Interviewer: The target is the energy transducer TonB from Flavobacteriaceae: VIDEVPVFPGCENESDEEAKKKCMSSGIANFVNSNFKVKEMREFAEVGMNRVIVQFKIDSTGQVVNAEARARSPELEAEAIRVVNALPKMEPGKQRGKEVGVMYSLPIVFQVGE

The starting antibody Fv, numbered sequentially along each chain, is: VH: QVQLQQSGPGLVKPSGTLSLTCAVSGASIKNLVVLSWVRQSPGRGLEWIGGIQINEGASYSPSLKSRVTMSVDQPKNQFSLHLTSVTAADTAVYYCARIQLELEYWGQGTLVTVSS VL: DIQLTQSPSSLSVSVGDRVTITCRASQAIYEFLAWYQQKPGKAPKLLLYAASTLQSGVPSRFSGSGSGTDFTLTISSLQPEDFATYYCQHQNGYGFFGGGTKVEIK

Predicted complex (target, then binder):
């Protein structure tokens, strides 16, 4: 548990840490929604729901590092890694007043119709 | 806050069509948002019915595929379920859901009874 | 089609007990498995996704493990609000659910 969450660009003026966390989650979701190339990924996906589990670290300088992904195909994994590596630099998280790395795991979810 | 509000009749005659609508407020139903329906027979487990995403199409549970369609009305920020040729076996609580990344929101549930 | 078999189908337990529920997939699903909690009259609530990742706001007494075909949900010290039915779900393809495990007060 960290004292201060990383701050996503545009979330600097949120009123408390819970509001900053919600703002960051929405910011990441909107960024992924705008940048993940679903159309190009269809041929590498299966019919129905598809998830790409991506993990990365927001390091003590606020940069995304160490992105890894798990999916049904290497092309889906690579696209997820590309998208999270394109995330903007954030203000780093803090624990006891010190900048610390924070790990994130999130699913990128999309549908392929029949 | 994101909310999903379900509407539709709670009583349907055998051989008729079950139709439900889920209205989403507080968020858009855009790309990389999966919209789904799940049902639960009285005293039984959850059953996934299908999922749909705008511009990407739908998929349906193989056991229901011949009788089910889902549709999206993007201007109204709503999505719908239609299940034809219903029998008593289709009596269940029906839930809609909206999924964007790890964020998952559910409707309040609608009990639909199939009875003559 | 992927089938998920949960066990046990029900448990009778006391507050403070360690609870373990298992889910077995008929084919490898790697880590693409979710756990849900459902209380009577309510929609399911997502507890964990990707087998072991805790959903935001879920207490740390809940944990998950497994990959491939065998998965577990553990409640380290059961609380009164944890009496509920728990479901696993395959998170890819057709979203199949396990049959559920009812956790009841002893």
């Amino acid at each position: 548990v960290i004292d201060e969450v990383p701050v996503f660009p545009g979330c600097e003026n949120e009123s408390d840490e819970e509001a900053k966390k919600k703002c960051m989650s929405s910011g990441i979701a909107n960024f992924v929604n705008s940048n993940f190339k679903v159309k190009e990924m269809r041929e590498f996906a299966e019919v129905g729901m598809n998830r790409v589990i991506v993990q990365f670290k927001i390091d003590s300088t606020g940069q995304v590092v160490n992105a890894e992904a798990r999916a049904r195909s290497p092309e889906l994994e690579a696209e997820a890694i590309r998208v999270v590596n394109a995330l903007p630099k954030m203000e780093p998280g803090k624990q006891r007043g010190k900048e610390v790395g924070v790990m994130y795991s999130l699913p990128i979810v999309f549908q392929v119709g029949e | 806050q994101v909310q999903l509000q379900q509407s539709g009749p709670g009583l349907v005659k055998p051989s008729g069509t079950l139709s439900l609508t889920c209205a989403v407020s507080g968020a858009s139903i855009k790309n990389l948002v999966v919209l789904s329906w799940v049902r639960q027979s009285p005293g039984r487990g959850l059953e996934w019915i299908g999922g749909i995403q705008i511009n990407e199409g739908a998929s349906y549970s193989p056991s229901l595929k011949s009788r089910v369609t889902m549709s999206v009305d993007q201007p109204k920020n709503q999505f719908s379920l239609h299940l034809t040729s219903v029998t008593a076996a289709d009596t269940a609580v029906y839930y809609c859901a909206r999924i964007q990344l790890e964020l998952e929101y559910w409707g309040q549930g609608t009990l639909v009874t199939v009875s003559s | 089609d992927i089938q998920l078999t949960q066990s046990p189908s029900s448990l009778s337990v006391s507050v403070g007990d360690r609870v373990t529920i298992t889910c077995r997939a008929s084919q490898a699903i790697y880590e693409f498995l979710a756990w849900y909690q459902q209380k009577p009259g309510k929609a399911p609530k997502l507890l964990l996704y990707a087998a072991s990742t805790l959903q935001s706001g879920v207490p740390s007494r809940f944990s998950g493990s497994g990959s491939g075909t065998d998965f577990t949900l553990t409640i380290s010290s059961l609380q009164p609000e944890d009496f509920a039915t728990y479901y696993c779900q395959h998170q890819n393809g057709y979203g199949f659910f396990g049959g559920g495990t009812k956790v009841e007060i002893k």

Designer: All structures and outcomes here are computed, and none has been confirmed by experiment.

Interviewer: The opening round combines H:Asn31Gln, H:Gln53His and H:Ala58Asn. What do the old residues touch?

Designer: On the target, whose residues carry no prefix, H:Asn31 grazes Asn33, H:Gln53 hydrogen-bonds to Gln111's backbone, and H:Ala58 pairs backbones with Glu114. The modelled interface deteriorates sharply. No reliable pose emerges, and no single swap can be blamed.

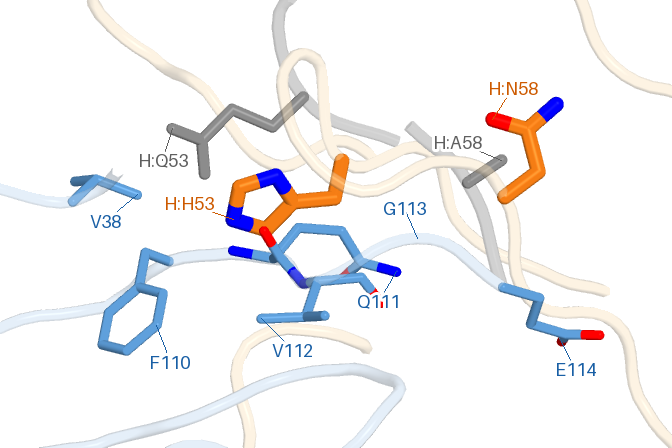
H:Gln53His and H:Ala58Asn near Gln111 and Glu114, overlaid on the earlier pose, with old side chains gray, new ones orange and target residues blue. Only one of the repeated predictions is pictured each time, with dashes for its possible hydrogen bonds; the description keeps to bonds found in a majority of the models.

Interviewer: What about H:Gln100Leu, in CDR-H3?

Designer: The glutamine rests against helical Ala29. The swap brings a large predicted loss. With no trustworthy pose, the cause is unclear.

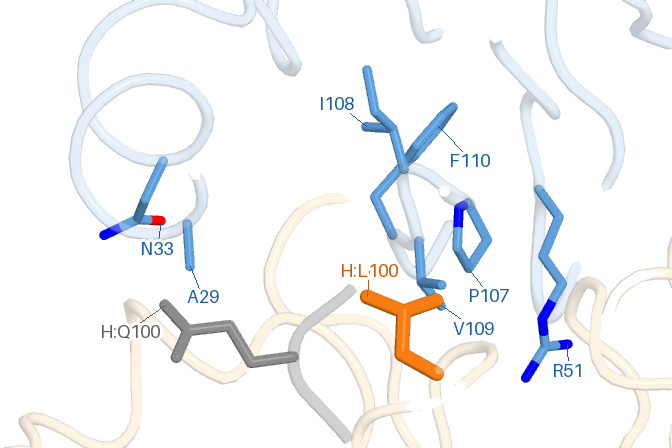
H:Gln100Leu near Ala29 and Asn33, overlaid on the earlier pose.

Interviewer: And H:Ile52Val, H:Glu102Gly and L:Ser56Asn?

Designer: H:Glu102 lies against Pro107, while H:Ile52 brushes Gln111 and L:Ser56 brushes Lys21. Predicted affinity holds steady, so the starting sequence remains the working design. The glycine hardly reaches Pro107, suggesting that contact is dispensable, though new hydrogen bonds elsewhere may compensate.

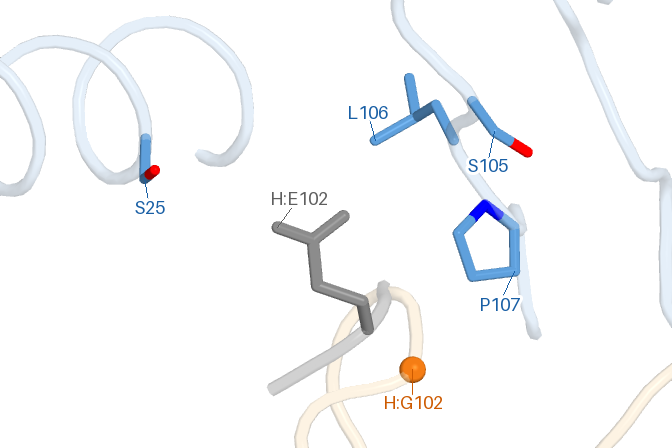
H:Glu102Gly beside Leu106 and Pro107.

Interviewer: How do L:Asn92Trp and L:Gly93Tyr fare in CDR-L3?

Designer: L:Asn92 touches Asn50 and hydrogen-bonds to Arg51's backbone, while L:Gly93 pairs backbones with Met49. Predicted affinity falls steeply. Tryptophan meets Arg51, Ala71 and Arg72 without that hydrogen bond, and tyrosine keeps the pairing while reaching Glu46. Two large rings may crowd this polar patch.

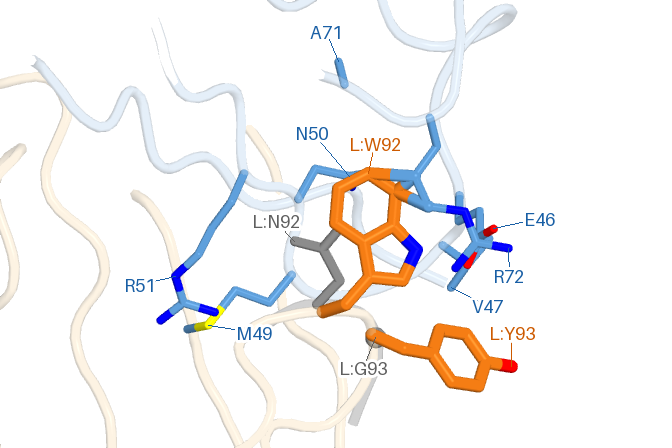
L:Asn92Trp and L:Gly93Tyr among Glu46, Met49, Arg51 and Arg72.

Interviewer: Next come H:Lys30Leu, L:Ser56Glu and L:Gln91Asp.

Designer: H:Lys30 skims Asn33 and L:Ser56 skims Lys21, whereas L:Gln91 lies against Arg51 and hydrogen-bonds to it through its own backbone. The trio is expected to reduce affinity greatly. An acid near arginine looks attractive, but no dependable pose shows what happens.

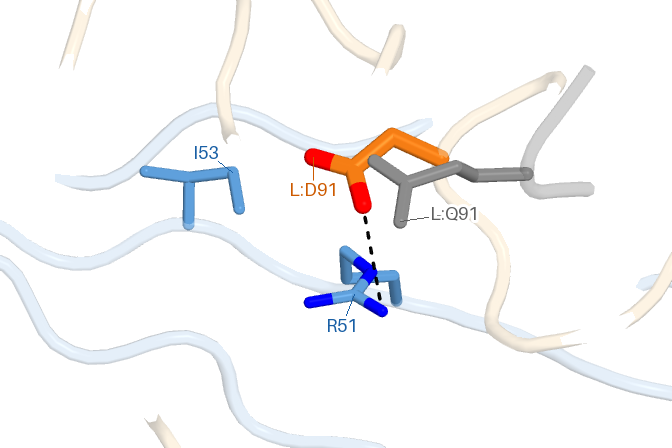
L:Gln91Asp near Arg51 and Ile53.

Interviewer: What of H:Glu102Asp with L:Tyr94Phe?

Designer: H:Glu102 sits on Pro107, and L:Tyr94 lightly touches Val47 and Glu114. The pair underperforms badly in silico and yields no credible pose. Since glycine was tolerated at H:102, a shorter side chain alone hardly explains it.

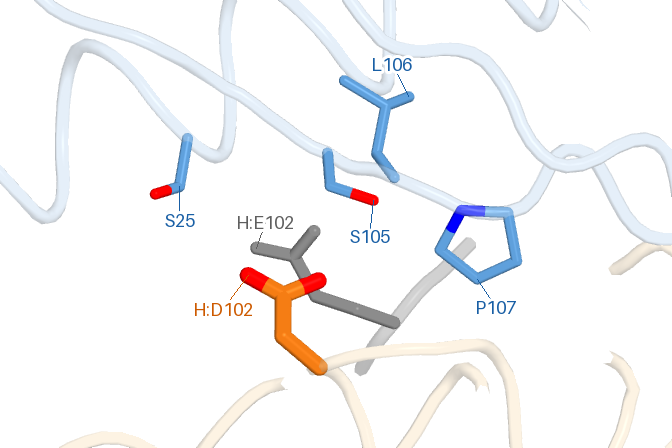
H:Glu102Asp near Pro107, overlaid on the earlier pose.

Interviewer: And H:Leu32Gly, in CDR-H1?

Designer: The leucine nestles among Val32, Asn33, Phe36, Val109 and Phe110. Predicted affinity rises, and this becomes the working design. Glycine only grazes Asn33 and Val109, but H:Asn55 gains a backbone hydrogen bond to Lys39, and H:Gln100 bonds to Asn30. Removing bulk probably lets neighbouring loops settle against the helices.

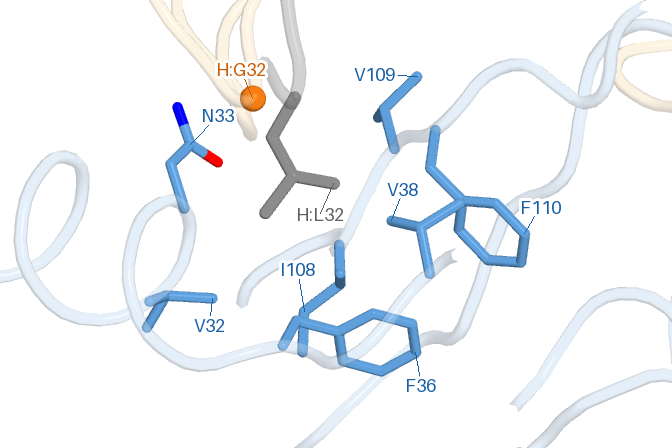
H:Leu32Gly among Val32, Asn33, Phe36 and Phe110.

Interviewer: What does L:Gln91Arg do on that background?

Designer: The glutamine leans on Arg51 and hydrogen-bonds to it. The result is a predicted loss. Arginine still makes contact, with a backbone hydrogen bond, but places positive charge beside Arg51, so repulsion is the likely cost.

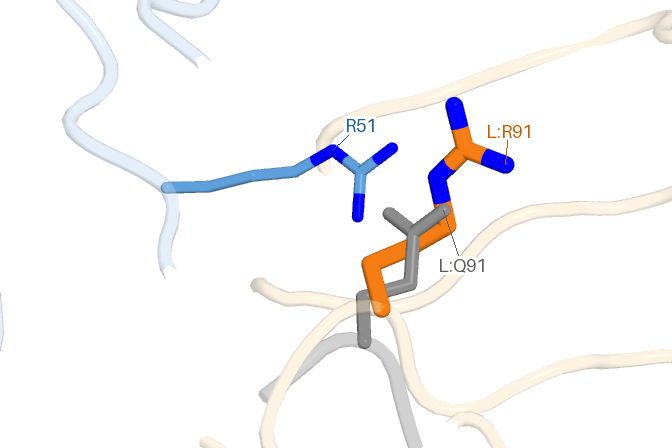
L:Gln91Arg beside Arg51.

Interviewer: Suppose L:Gln91Arg comes with H:Asn31Asp?

Designer: H:Asn31 only brushes Asn33, and L:Gln91 holds Arg51 as before. Again the variant underperforms the working design in silico. Aspartate stays peripheral, and the like charges remain close.

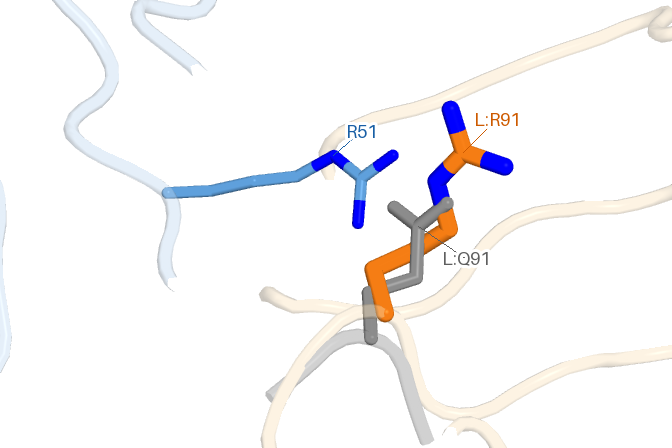
L:Gln91Arg, from the paired swap, next to Arg51.

Interviewer: How about L:Tyr49Leu, in the framework?

Designer: The tyrosine covers Ile53 and Pro107. The modelled interface is about as good as before, and the swap is not kept. Leucine touches Pro107 and Arg51, and H:Glu104 gains a salt bridge to Arg51, while H:Gln100 loses its bond to Asn30. These shifts may cancel out.

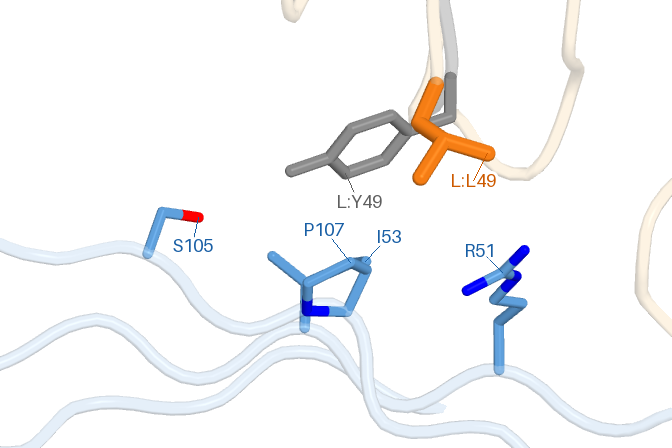
L:Tyr49Leu near Arg51, Ile53 and Pro107.

Interviewer: And H:Ile99Phe with L:Asn92Val?

Designer: H:Ile99 presses on Val109, and L:Asn92 bonds to Arg51's backbone. Together the swaps are expected to reduce affinity. Both new residues make only glancing contact. The ring may fit poorly against Val109, and valine's side chain cannot hydrogen-bond.

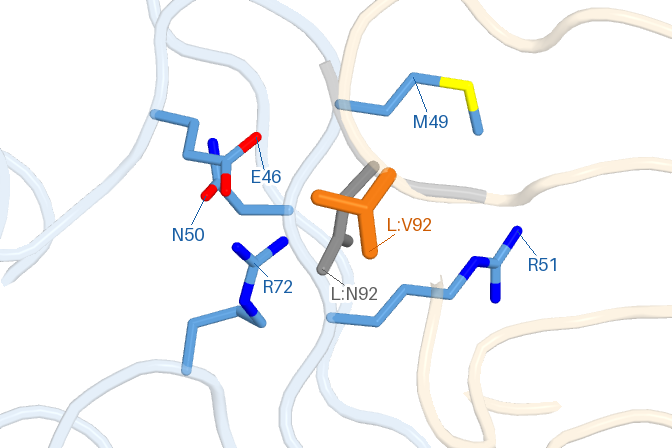
L:Asn92Val near Met49, Asn50 and Arg51.

Interviewer: What happens with H:Ser59Pro, in CDR-H2?

Designer: The serine hydrogen-bonds to Gln111 and touches Glu114. Predicted affinity falls drastically, with no convincing pose. Proline lacks the hydroxyl and constrains the backbone, which plausibly disrupts this loop's pairing with the target's tail.

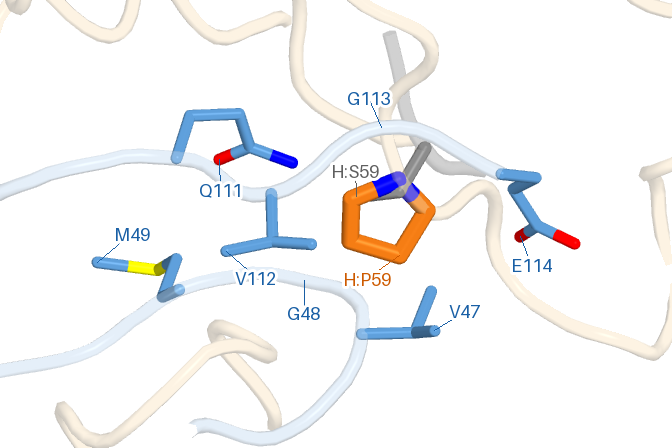
H:Ser59Pro near Gln111 and Glu114, overlaid on the earlier pose.

Interviewer: This round pairs H:Gln100Leu with H:Leu101Gly.

Designer: H:Gln100 touches Ala29 and bonds to Asn30, while H:Leu101 contacts Ala29, Val32, Leu106 and Pro107. The modelled interface improves, and both swaps enter the working design. H:Leu100 now spans Ala29, Asn30 and Asn33, glycine makes little contact, and H:Leu103 reaches Ser26. The same leucine fared poorly earlier, so glycine at H:101, H:32 or both may give it room.

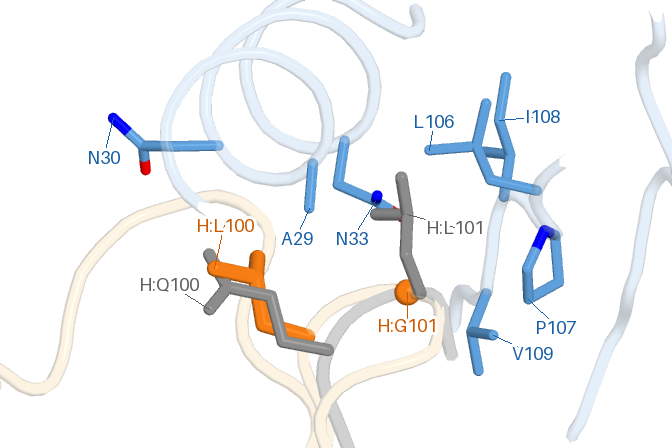
H:Gln100Leu and H:Leu101Gly near Ala29, Asn30, Asn33 and Pro107.

Interviewer: What about H:Asn31Asp with L:Tyr94Lys?

Designer: H:Asn31's backbone now bonds to Ser34, and L:Tyr94 rests on Val47. Predicted affinity is essentially unchanged, and neither is carried forward. Lysine keeps Val47 and adds a salt bridge to Glu114, perhaps offset by the loss of the Ser34 bond.

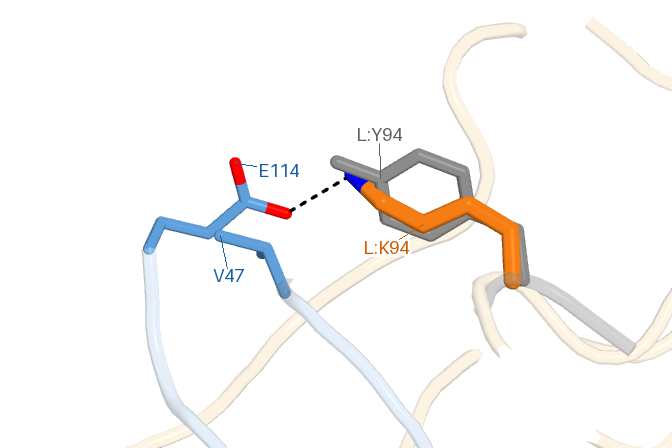
L:Tyr94Lys with Val47 and Glu114.

Interviewer: And H:Leu100Ala?

Designer: The leucine lies along Ala29, Asn30 and Asn33. Here there is a large predicted loss. Alanine scarcely reaches the helix, and the nearby contacts with Ser26 and Ser34 vanish. Leucine's bulk seems to anchor the loop.

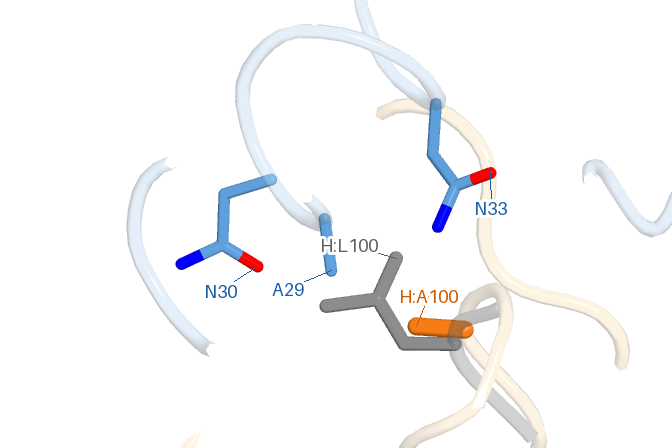
H:Leu100Ala facing Ala29, Asn30 and Asn33.

Interviewer: Take H:Gly32Ser, H:Ala58Asn and L:Asn92Lys together.

Designer: H:Gly32 skims Asn33, Ser34 and Val109, H:Ala58 pairs backbones with Glu114, and L:Asn92 bonds to Arg51's backbone. The modelled interface deteriorates severely. Serine presses on Asn33 and Ser34, H:Asn58 keeps the pairing, and lysine touches Glu46 but approaches the positive Arg72. Crowding and repulsion could both contribute.

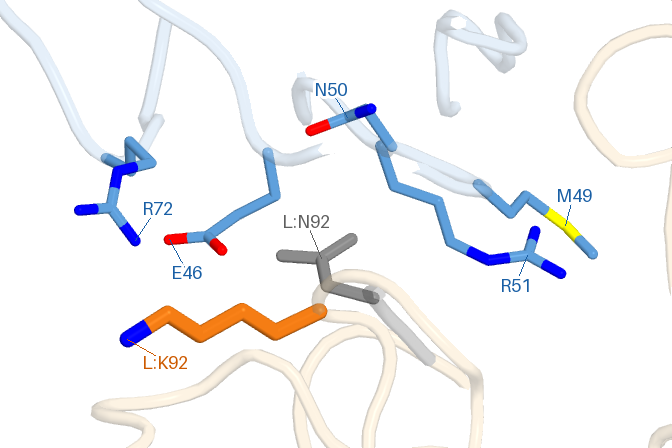
L:Asn92Lys near Glu46, Arg51 and Arg72.

Interviewer: And H:Gly32Ser with H:Gly51Asn and L:Tyr49Pro?

Designer: H:Gly32 sits lightly by the helix, H:Gly51's backbone bonds to Gln111, and L:Tyr49 covers Pro107. Predicted affinity falls. Serine again presses on Asn33 and Ser34, the Gln111 bond disappears, and proline hardly meets Pro107. Any of these might be responsible.

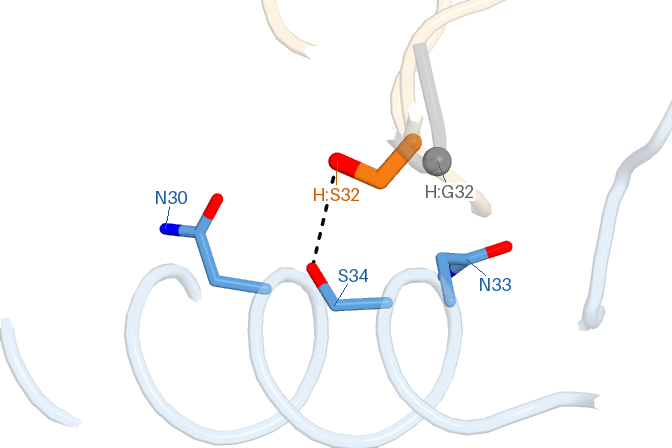
H:Gly32Ser beside Asn33 and Ser34.

Interviewer: How do H:Asn55Gly, H:Leu103Phe and L:Asn92Gln compare?

Designer: H:Asn55's backbone bonds to Lys39, H:Leu103 touches Ser26, and L:Asn92 bonds to Arg51's backbone. The combination is expected to enhance affinity and becomes the working design. Glycine keeps the Lys39 bond, phenylalanine spreads over Ser25, Ser26 and Ala29, and glutamine trades the Arg51 bond for contact with Asn50. Broader helix coverage may help, though no swap is isolated.

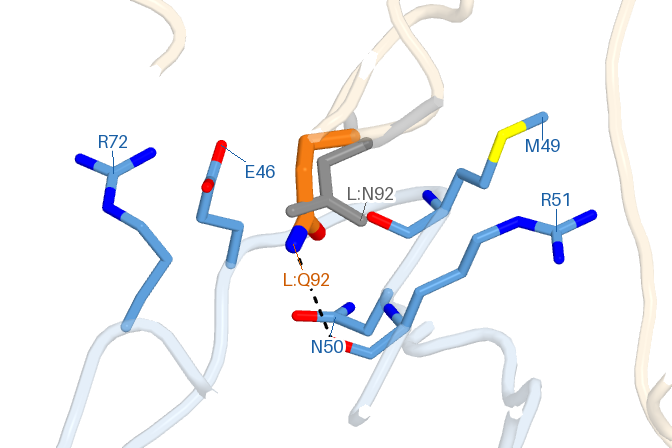
L:Asn92Gln near Asn50 and Arg51.

Interviewer: Which design comes out best overall?

Designer: That one, with a large predicted gain over the start and a confidently modelled interface. It carries H:Leu32Gly, H:Asn55Gly, H:Gln100Leu, H:Leu101Gly, H:Leu103Phe and L:Asn92Gln: VH: QVQLQQSGPGLVKPSGTLSLTCAVSGASIKNGVVLSWVRQSPGRGLEWIGGIQIGEGASYSPSLKSRVTMSVDQPKNQFSLHLTSVTAADTAVYYCARILGEFEYWGQGTLVTVSS VL: DIQLTQSPSSLSVSVGDRVTITCRASQAIYEFLAWYQQKPGKAPKLLLYAASTLQSGVPSRFSGSGSGTDFTLTISSLQPEDFATYYCQHQQGYGFFGGGTKVEIK

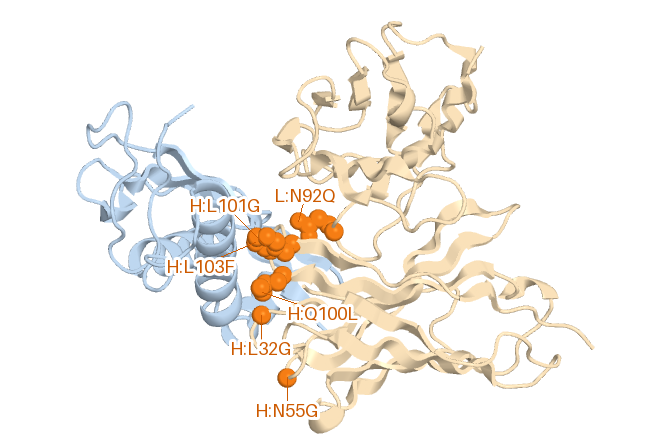
The whole final complex, with the target pale blue, the binder pale orange and the changed side chains as orange spheres.

Interviewer: What does this target want from a binder?

Designer: Along the helix from Ser25 to Asn33, the predictions favor substantial hydrophobic side chains, leucine at H:100 and probably phenylalanine at H:103, with glycine at H:32 and H:101 apparently making room. H:Val34 and H:Ile99 supply nonpolar contact with Val109.

At the target's tail, they favor keeping CDR-H2's hydrogen bonds: H:Gln53 and H:Ser59 to Gln111, and the backbones of H:Glu56 and H:Ala58 to Gly113 and Glu114. Acids face the basic patches, H:Glu56 at Lys39 and Arg42, and L:Glu31 at Arg70. Around Asn50 and Arg51, neutral polar residues at L:91 and L:92 fare best, beside L:Phe32 and the backbone pairing of L:Gly93 with Met49.

The predictions argue against arginine at L:91, proline at H:59 and alanine at H:100. Less certainly, since those swaps came in groups, they disfavor lysine at L:92 and large rings at L:92 and L:93.